# Tuning a minibinder against a Cryobacterium ArsR regulator

The target is an ArsR family DNA-binding transcriptional regulator from Cryobacterium.

Target sequence: MHADAHGAVTYDIVYLLPAVDVVAELANPVRMKIILALRETEMSANHLADIVDGSPRIVARQLARPSAAGIVAERNHGLRVFYCLANEHVADLAINGVLQAQHAVPTEPDTRPSP

Starting minibinder: SDEDDIIDIAEEIEALAKAKPSEEVVKEVKIDILTLEWYKKRADGETKKFIERNLKKAYALLERLEAALA

Folding the sequences together gives this model.
Amino acid sequence: MHADAHGAVTYDIVYLLPAVDVVAELANPVRMKIILALRETEMSANHLADIVDGSPRIVARQLARPSAAGIVAERNHGLRVFYCLANEHVADLAINGVLQAQHAVPTEPDTRPSP
Amino acid sequence: SDEDDIIDIAEEIEALAKAKPSEEVVKEVKIDILTLEWYKKRADGETKKFIERNLKKAYALLERLEAALA
């Protein structure tokens, strides 16, 4: 069991490169949609296929790297394939990305410098 | 296209039939079966017949792979 809590986030390059890889997994609208859908519950490949308006093969392709990286877990029951998030962190990241987009600056365009 | 994807899946099943049995190959065959079943629901005519032939191959392949890995 790993319950390591470092107390503070480190910016050492050894962690920044893996962190960039995690962020990169969200840099795809289809994959982000899948991650957000899995936030609350495990879902089948067929259900996710319907959500992204694609095929189960497309879902599997989109989740291959996240699954290999341990961000998404797979479970088989007979021929049915189910996906869930390994933990809440990637979903929280996706949610914050959406929240940031929703906070698109409403700043009034009257931003010209005063003479 | 859907038809291009269906053809690609058929070719993949043939390639997987020649691959060394492994859990990864089993997983790939299962995804191909799920995808062909998904396409079959919306297919008719010659396309549906092509899908059904390849599903038979894929199910037989899966059975063989699971037996080999047991």

All structures and binding changes here come from computer modelling, with nothing measured in the lab.

## T to K at position 35, Y to L at position 39

Binder T35, in helix 2, packs against target R57 and hydrogen-bonds to its backbone, while binder Y39 grazes target S55. What happens with lysine and leucine in their places?

Prediction: The design is predicted to bind much worse, and no reliable bound arrangement emerges. A long, positive lysine may fit poorly beside R57, but either mutation could be responsible.

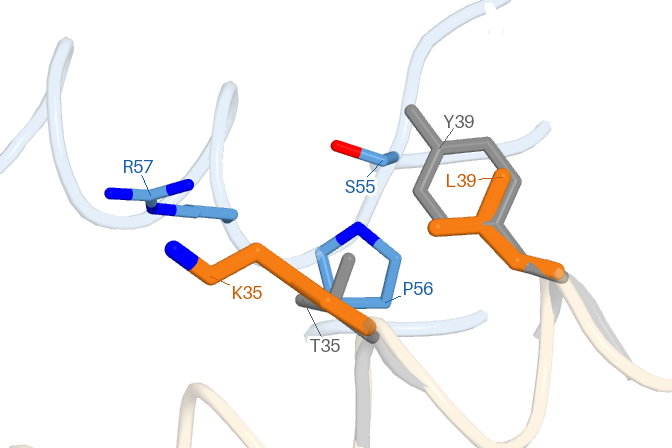
T to K at 35 and Y to L at 39, overlaid on the earlier pose near target S55, P56 and R57, with old side chains gray, new ones orange and target residues blue. Dashes in these pictures mark polar contacts in a single prediction; a bond that most other predictions lack is treated as absent in the text.

## D to E at position 5, T to D at position 35

Binder D5, in helix 1, forms a salt bridge with target R57, the residue whose backbone binder T35 holds. How does the design fare with a longer acid at 5 and a new acid at 35?

Prediction: Binding is predicted to be impaired, and the binder's placement is uncertain. Aspartate may be costly to bury against the target backbone, though this pair cannot separate the two effects.

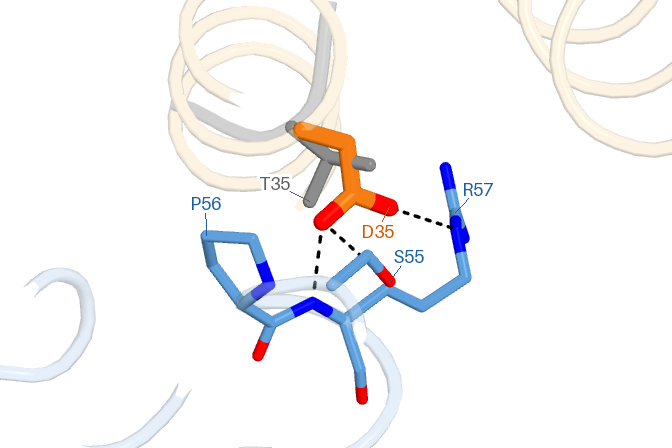
T to D at position 35, with target S55, P56 and R57.

## E to S at position 12, I to F at position 31

Binder E12 pairs with target R57 from helix 1, and binder I31 rests against target R57, A60 and V81 from helix 2. What do a small polar residue and an aromatic ring do here?

Prediction: Predicted binding is sharply reduced, with no trustworthy model of the complex. Losing the acid, crowding the interface with the ring, or both could explain it.

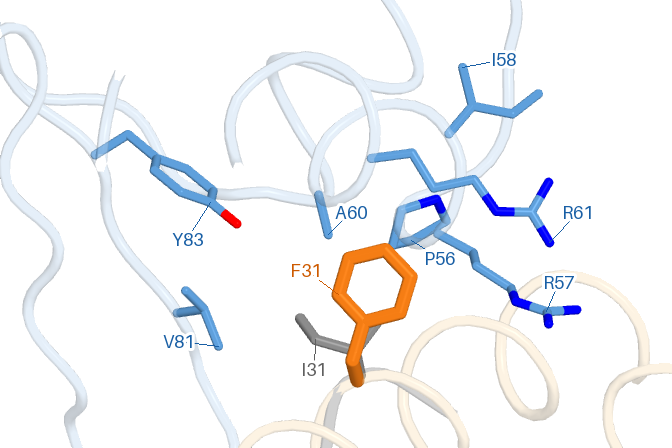
I to F at position 31, overlaid on the earlier pose among target P56, R57, I58, A60, R61, V81 and Y83.

## D to E at position 8, T to S at position 35

Binder D8, in helix 1, only brushes target R57, while binder T35 both packs and hydrogen-bonds there. What comes of lengthening one and trimming the other?

Prediction: This design is predicted to bind much better and becomes the best design so far. E8 now forms a salt bridge with target R57, and S35 keeps the backbone hydrogen bond. Elsewhere, binder D5 hydrogen-bonds to target S55, binder Y39 packs against that serine, and binder R42 pairs with target D53.

Glutamate's extra reach and the loss of threonine's methyl group may together let the helices settle more snugly. Neither can take the credit alone, and both are carried forward.

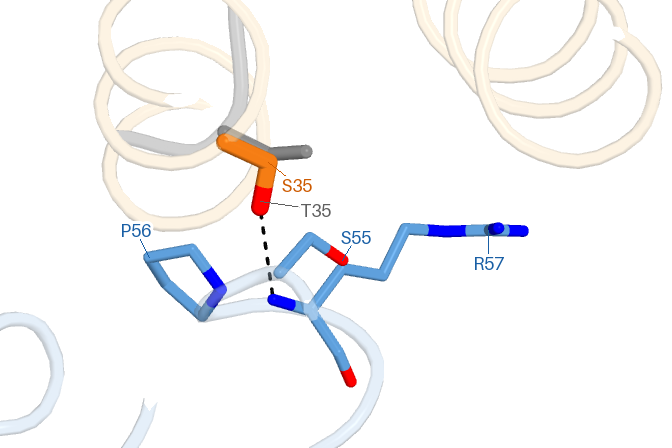
T to S at position 35, with target S55, P56 and R57.

## D to W at position 32

Binder D32, in helix 2, makes another salt bridge to target R57. How does a broad aromatic side chain compare?

Prediction: The mutation is predicted to be deleterious. W32 lies against R57, but the salt bridge is gone. Tryptophan can pair well with arginine, yet here the negative charge seems to be worth more.

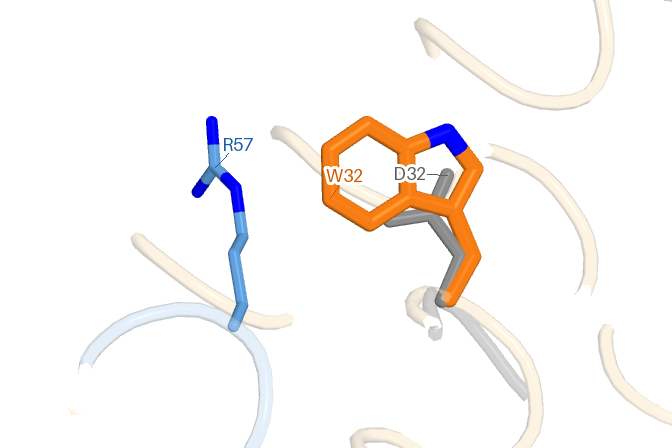
D to W at position 32, with target R57.

## S to M at position 35

Binder S35 hydrogen-bonds to the backbone of target R57. What does a flexible, hydrophobic methionine make of this spot?

Prediction: A large drop in binding is predicted, and the model finds no convincing way to dock the binder. Methionine lacks the hydroxyl and probably needs more room than this close approach allows.

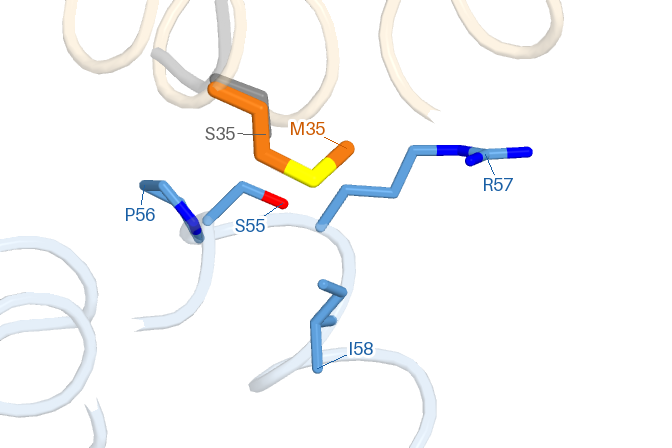
S to M at position 35, overlaid on the earlier pose near target S55, P56, R57 and I58.

## I to V at position 31

Binder I31 sits against target R57, A60 and V81. Does it matter if the side chain is one carbon smaller?

Prediction: Predicted binding is essentially unchanged. V31 keeps the contact with R57 but no longer reaches A60 or V81, suggesting that those contacts can be spared when the residue stays compact and hydrophobic. The best design so far retains I31.

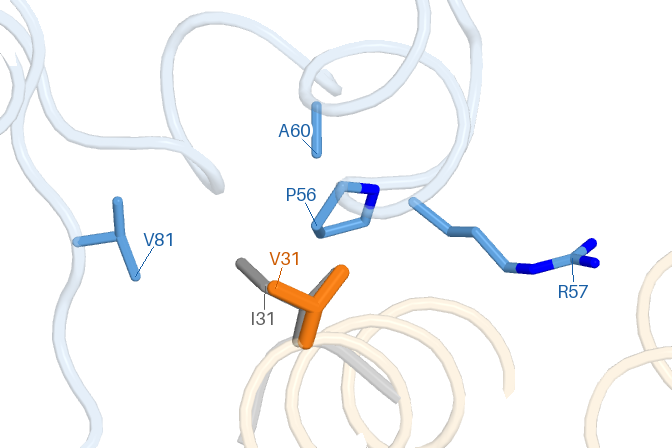
I to V at position 31, with target P56, R57, A60 and V81.

## S to E at position 35

Binder S35 meets the backbone of positively charged target R57. What if it becomes an acid?

Prediction: The design is predicted to bind far worse, with no dependable bound structure. Charge attraction is evidently not enough. The position faces the arginine's backbone, where a long carboxylate is probably a poor substitute for a short hydroxyl.

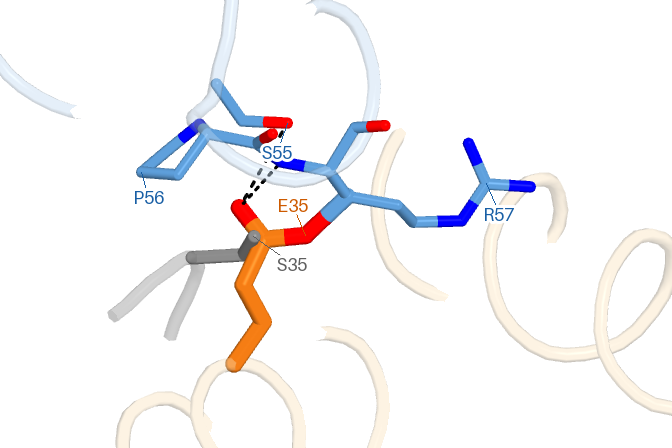
S to E at position 35, with target S55, P56 and R57.

## S to Y at position 35

Binder S35 uses its hydroxyl to hold the backbone of target R57. How does tyrosine, which also has a hydroxyl, perform?

Prediction: Tyrosine is predicted to impair binding severely, leaving the complex ill-defined. Its hydroxyl sits at the far end of a rigid ring, so it likely overshoots the site that serine reaches.

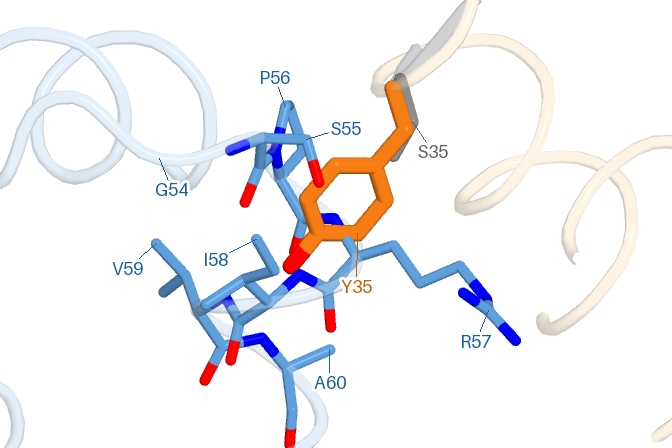
S to Y at position 35, overlaid on the earlier pose along target G54, S55, P56, R57, I58, V59 and A60.

## I to Q at position 31, A to E at position 68

Binder I31 touches target R57, A60 and V81, whereas binder A68, in helix 3, has no lasting contact with the target. What follows when both turn polar?

Prediction: The pair is predicted to be strongly deleterious. Q31 trades the packing for a hydrogen bond to the backbone of target P56, and binder K30 loses its bond to the backbone of target G78. E68 stays out of contact. Lost hydrophobic packing at 31 is the likelier cause, although an indirect effect of E68 remains possible.

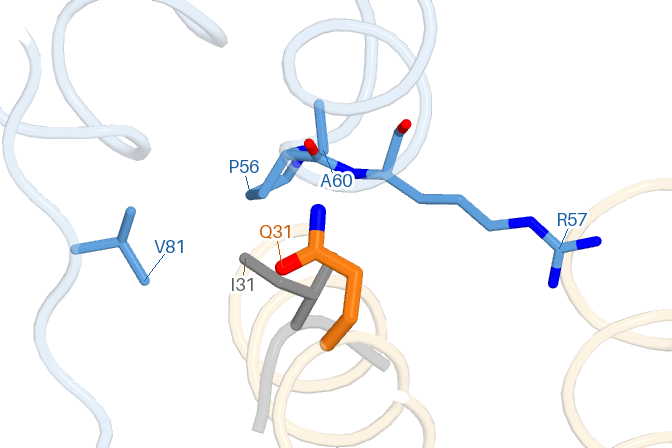
I to Q at position 31, with target P56, R57, A60 and V81.

## E to R at position 12, I to F at position 31

In the best design so far, binder E12 bridges to target R57 and R61, and binder I31 packs against target R57, A60 and V81. What does a charge reversal do alongside a larger hydrophobe?

Prediction: Predicted binding falls steeply. R12 lies against R57, close to the positive charge of both target arginines, and F31 touches only A60 and V81. Binder E28 gains a salt bridge and a backbone hydrogen bond to R57, but binder D5 and E8 lose their bridges, and D5 also lets go of target S55. Repulsion and added bulk may both disturb the acids around R57.

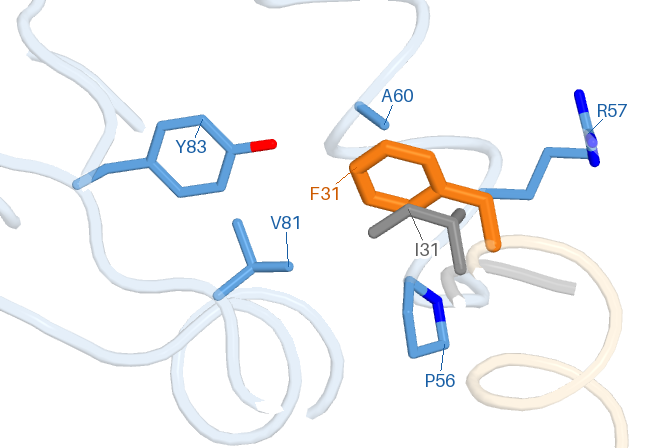
I to F at position 31, with target P56, R57, A60, V81 and Y83.

## S to K at position 35

Binder S35 is hydrogen-bonded to the backbone of target R57. What happens with lysine, a long hydrogen-bond donor, as the only mutation?

Prediction: Much weaker binding is predicted, and the binder finds no clear resting place. Repulsion from R57 may contribute, but methionine, glutamate and tyrosine also fare badly here, so size is the simpler shared explanation.

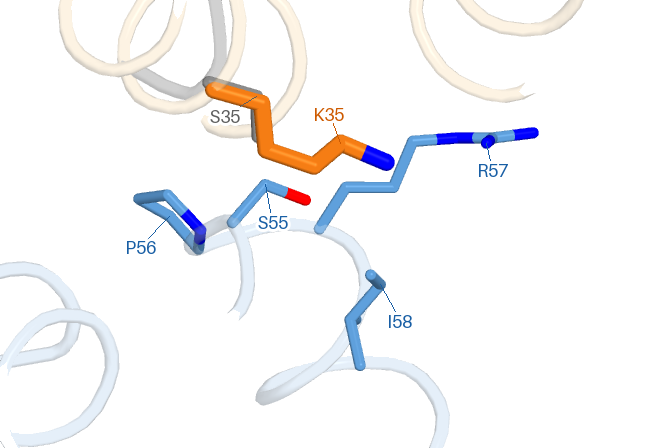
S to K at position 35, overlaid on the earlier pose near target S55, P56, R57 and I58.

## D to L at position 5, R to I at position 42

Binder D5 engages target S55 and R57, and binder R42, in helix 2, forms a salt bridge with target D53. What if both become hydrophobic?

Prediction: The design is predicted to bind substantially worse, and its docking is unresolved. Neither leucine nor isoleucine can make the old polar interactions, which plausibly explains the loss without showing which position matters more.

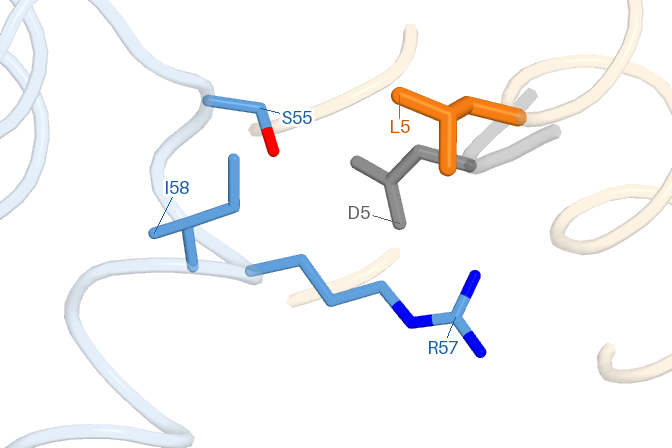
D to L at position 5, with target S55, R57 and I58.

## D to E at position 5

Binder D5 hydrogen-bonds to target S55 and pairs with target R57. What does the same charge on a longer side chain do by itself?

Prediction: This mutation is predicted to improve binding, and it joins E8 and S35 in the best design so far. E5 keeps both polar interactions and adds packing against target I58, probably thanks to its extra methylene. That points to D35 as the liability when the two were tried together, although the background was different then.

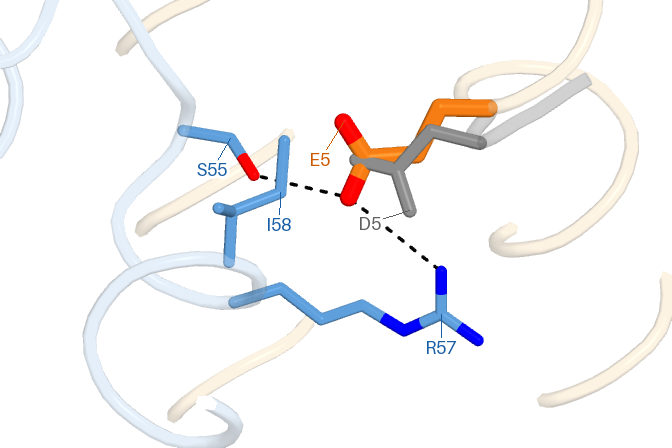
D to E at position 5, with target S55, R57 and I58.

## E to Q at position 5, E to K at position 12

Binder E5 contacts target S55, R57 and I58, while binder E12 forms a salt bridge with R57. How does the interface respond to neutralizing one acid and reversing the other?

Prediction: Predicted binding is greatly reduced. Q5 only skims R57, and K12 puts a positive charge beside it. Binder E8 picks up packing with R57 and a bridge to target R61, apparently too little to offset the loss of two acids.

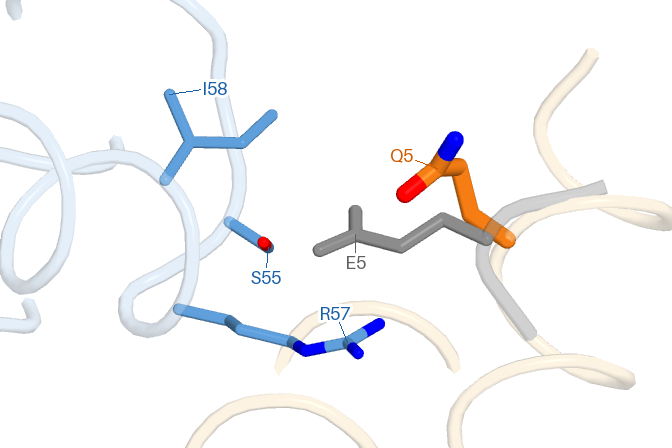
E to Q at position 5, with target S55, R57 and I58.

## E to H at position 5, K to R at position 30

Binder E5 touches target S55, R57 and I58. In helix 2, binder K30 hydrogen-bonds to the backbone of target G78 and leans on L79 in the same loop. What do histidine and arginine offer?

Prediction: Together they are predicted to impair binding heavily. H5 makes only glancing contact with R57 and I58, and R30 keeps L79 but loses the bond to G78. Each gives up polar contact, so both may contribute.

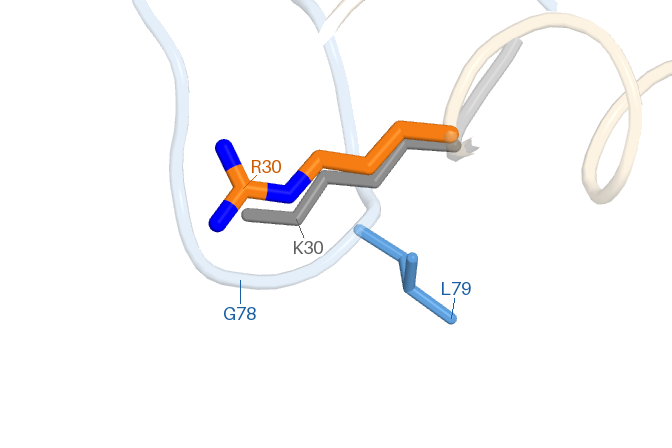
K to R at position 30, with target G78 and L79.

## E to R at position 12, L to A at position 34

Binder E12 pairs with target R57, and binder L34, in helix 2, packs against target P56. What results from reversing the charge and shrinking the hydrophobe?

Prediction: The combination is predicted to be roughly neutral, so the best design so far stands. A34 still touches P56, and R12 lies against R57, near the like charges of target R57 and R61. Binder E8 switches its bridge from R57 to R61, and binder E28 gains a backbone hydrogen bond to R57. Binder E5 now packs against R57, losing its bridge and its contact with target I58.

The contacts do not explain why this costs so little. Still, it shows that R12 is tolerated in some settings and cannot simply be blamed for the earlier drop alongside F31.

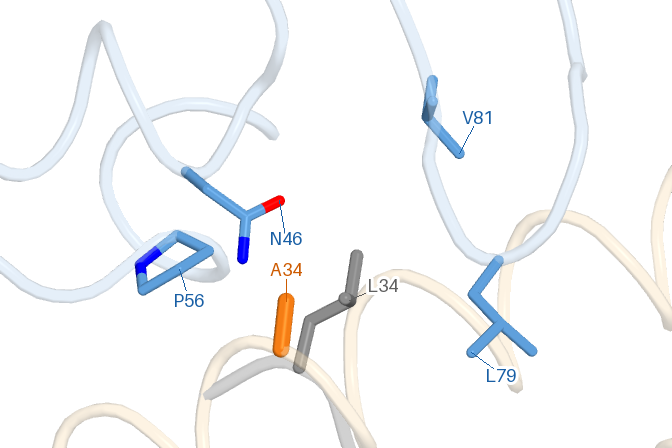
L to A at position 34, with target N46, P56, L79 and V81.

## The final design

The best design overall carries D to E at position 5, D to E at position 8 and T to S at position 35. It is predicted to bind much better than the starting minibinder, with a confidently modelled interface.

Final sequence: SDEDEIIEIAEEIEALAKAKPSEEVVKEVKIDILSLEWYKKRADGETKKFIERNLKKAYALLERLEAALA

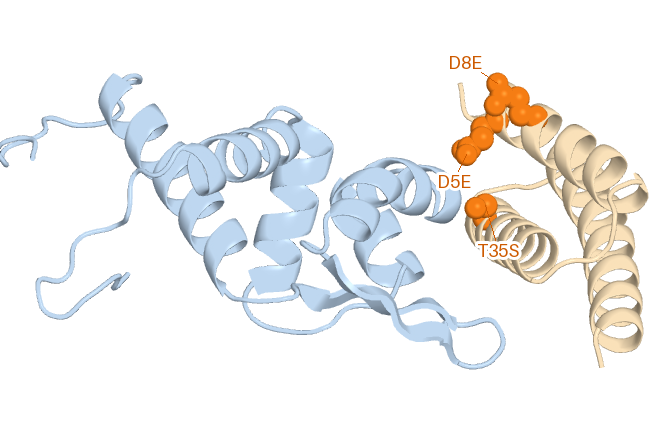
The final complex, with the target pale blue, the binder pale orange and side chains that differ from the start as orange spheres.

## What this target wants from a binder

The predictions favor surrounding target R57 with acids, supplied by binder E5, E8, E12 and D32. Glutamate beats aspartate at 5, and it is part of the largest predicted gain at 8. Designs that remove the acid at 5 or 32 all fare worse. Replacing E12 usually accompanies a loss too, but it is never tested alone and is tolerated once.

At binder position 35, the predictions favor a small hydroxyl that can bond to the backbone of target R57, with serine in the best design. Long, bulky or charged residues are the ones to avoid. Position 31 suits a compact hydrophobe such as isoleucine or valine, while every design with phenylalanine or glutamine there does poorly.

The rest of the modelled interface is less thoroughly tested. Binder K27 pairs with target E74, binder K30 holds the backbone of target G78, and binder K30, I33 and Y59 gather around target L79. Binder L34 and Y39 cover target P56 and S55, respectively, and binder W38 spreads over target A49 and D53 through P56 while hydrogen-bonding to D50. With that framework in place, the predictions favor small adjustments in side-chain length that preserve charge and hydrogen bonding around target R57.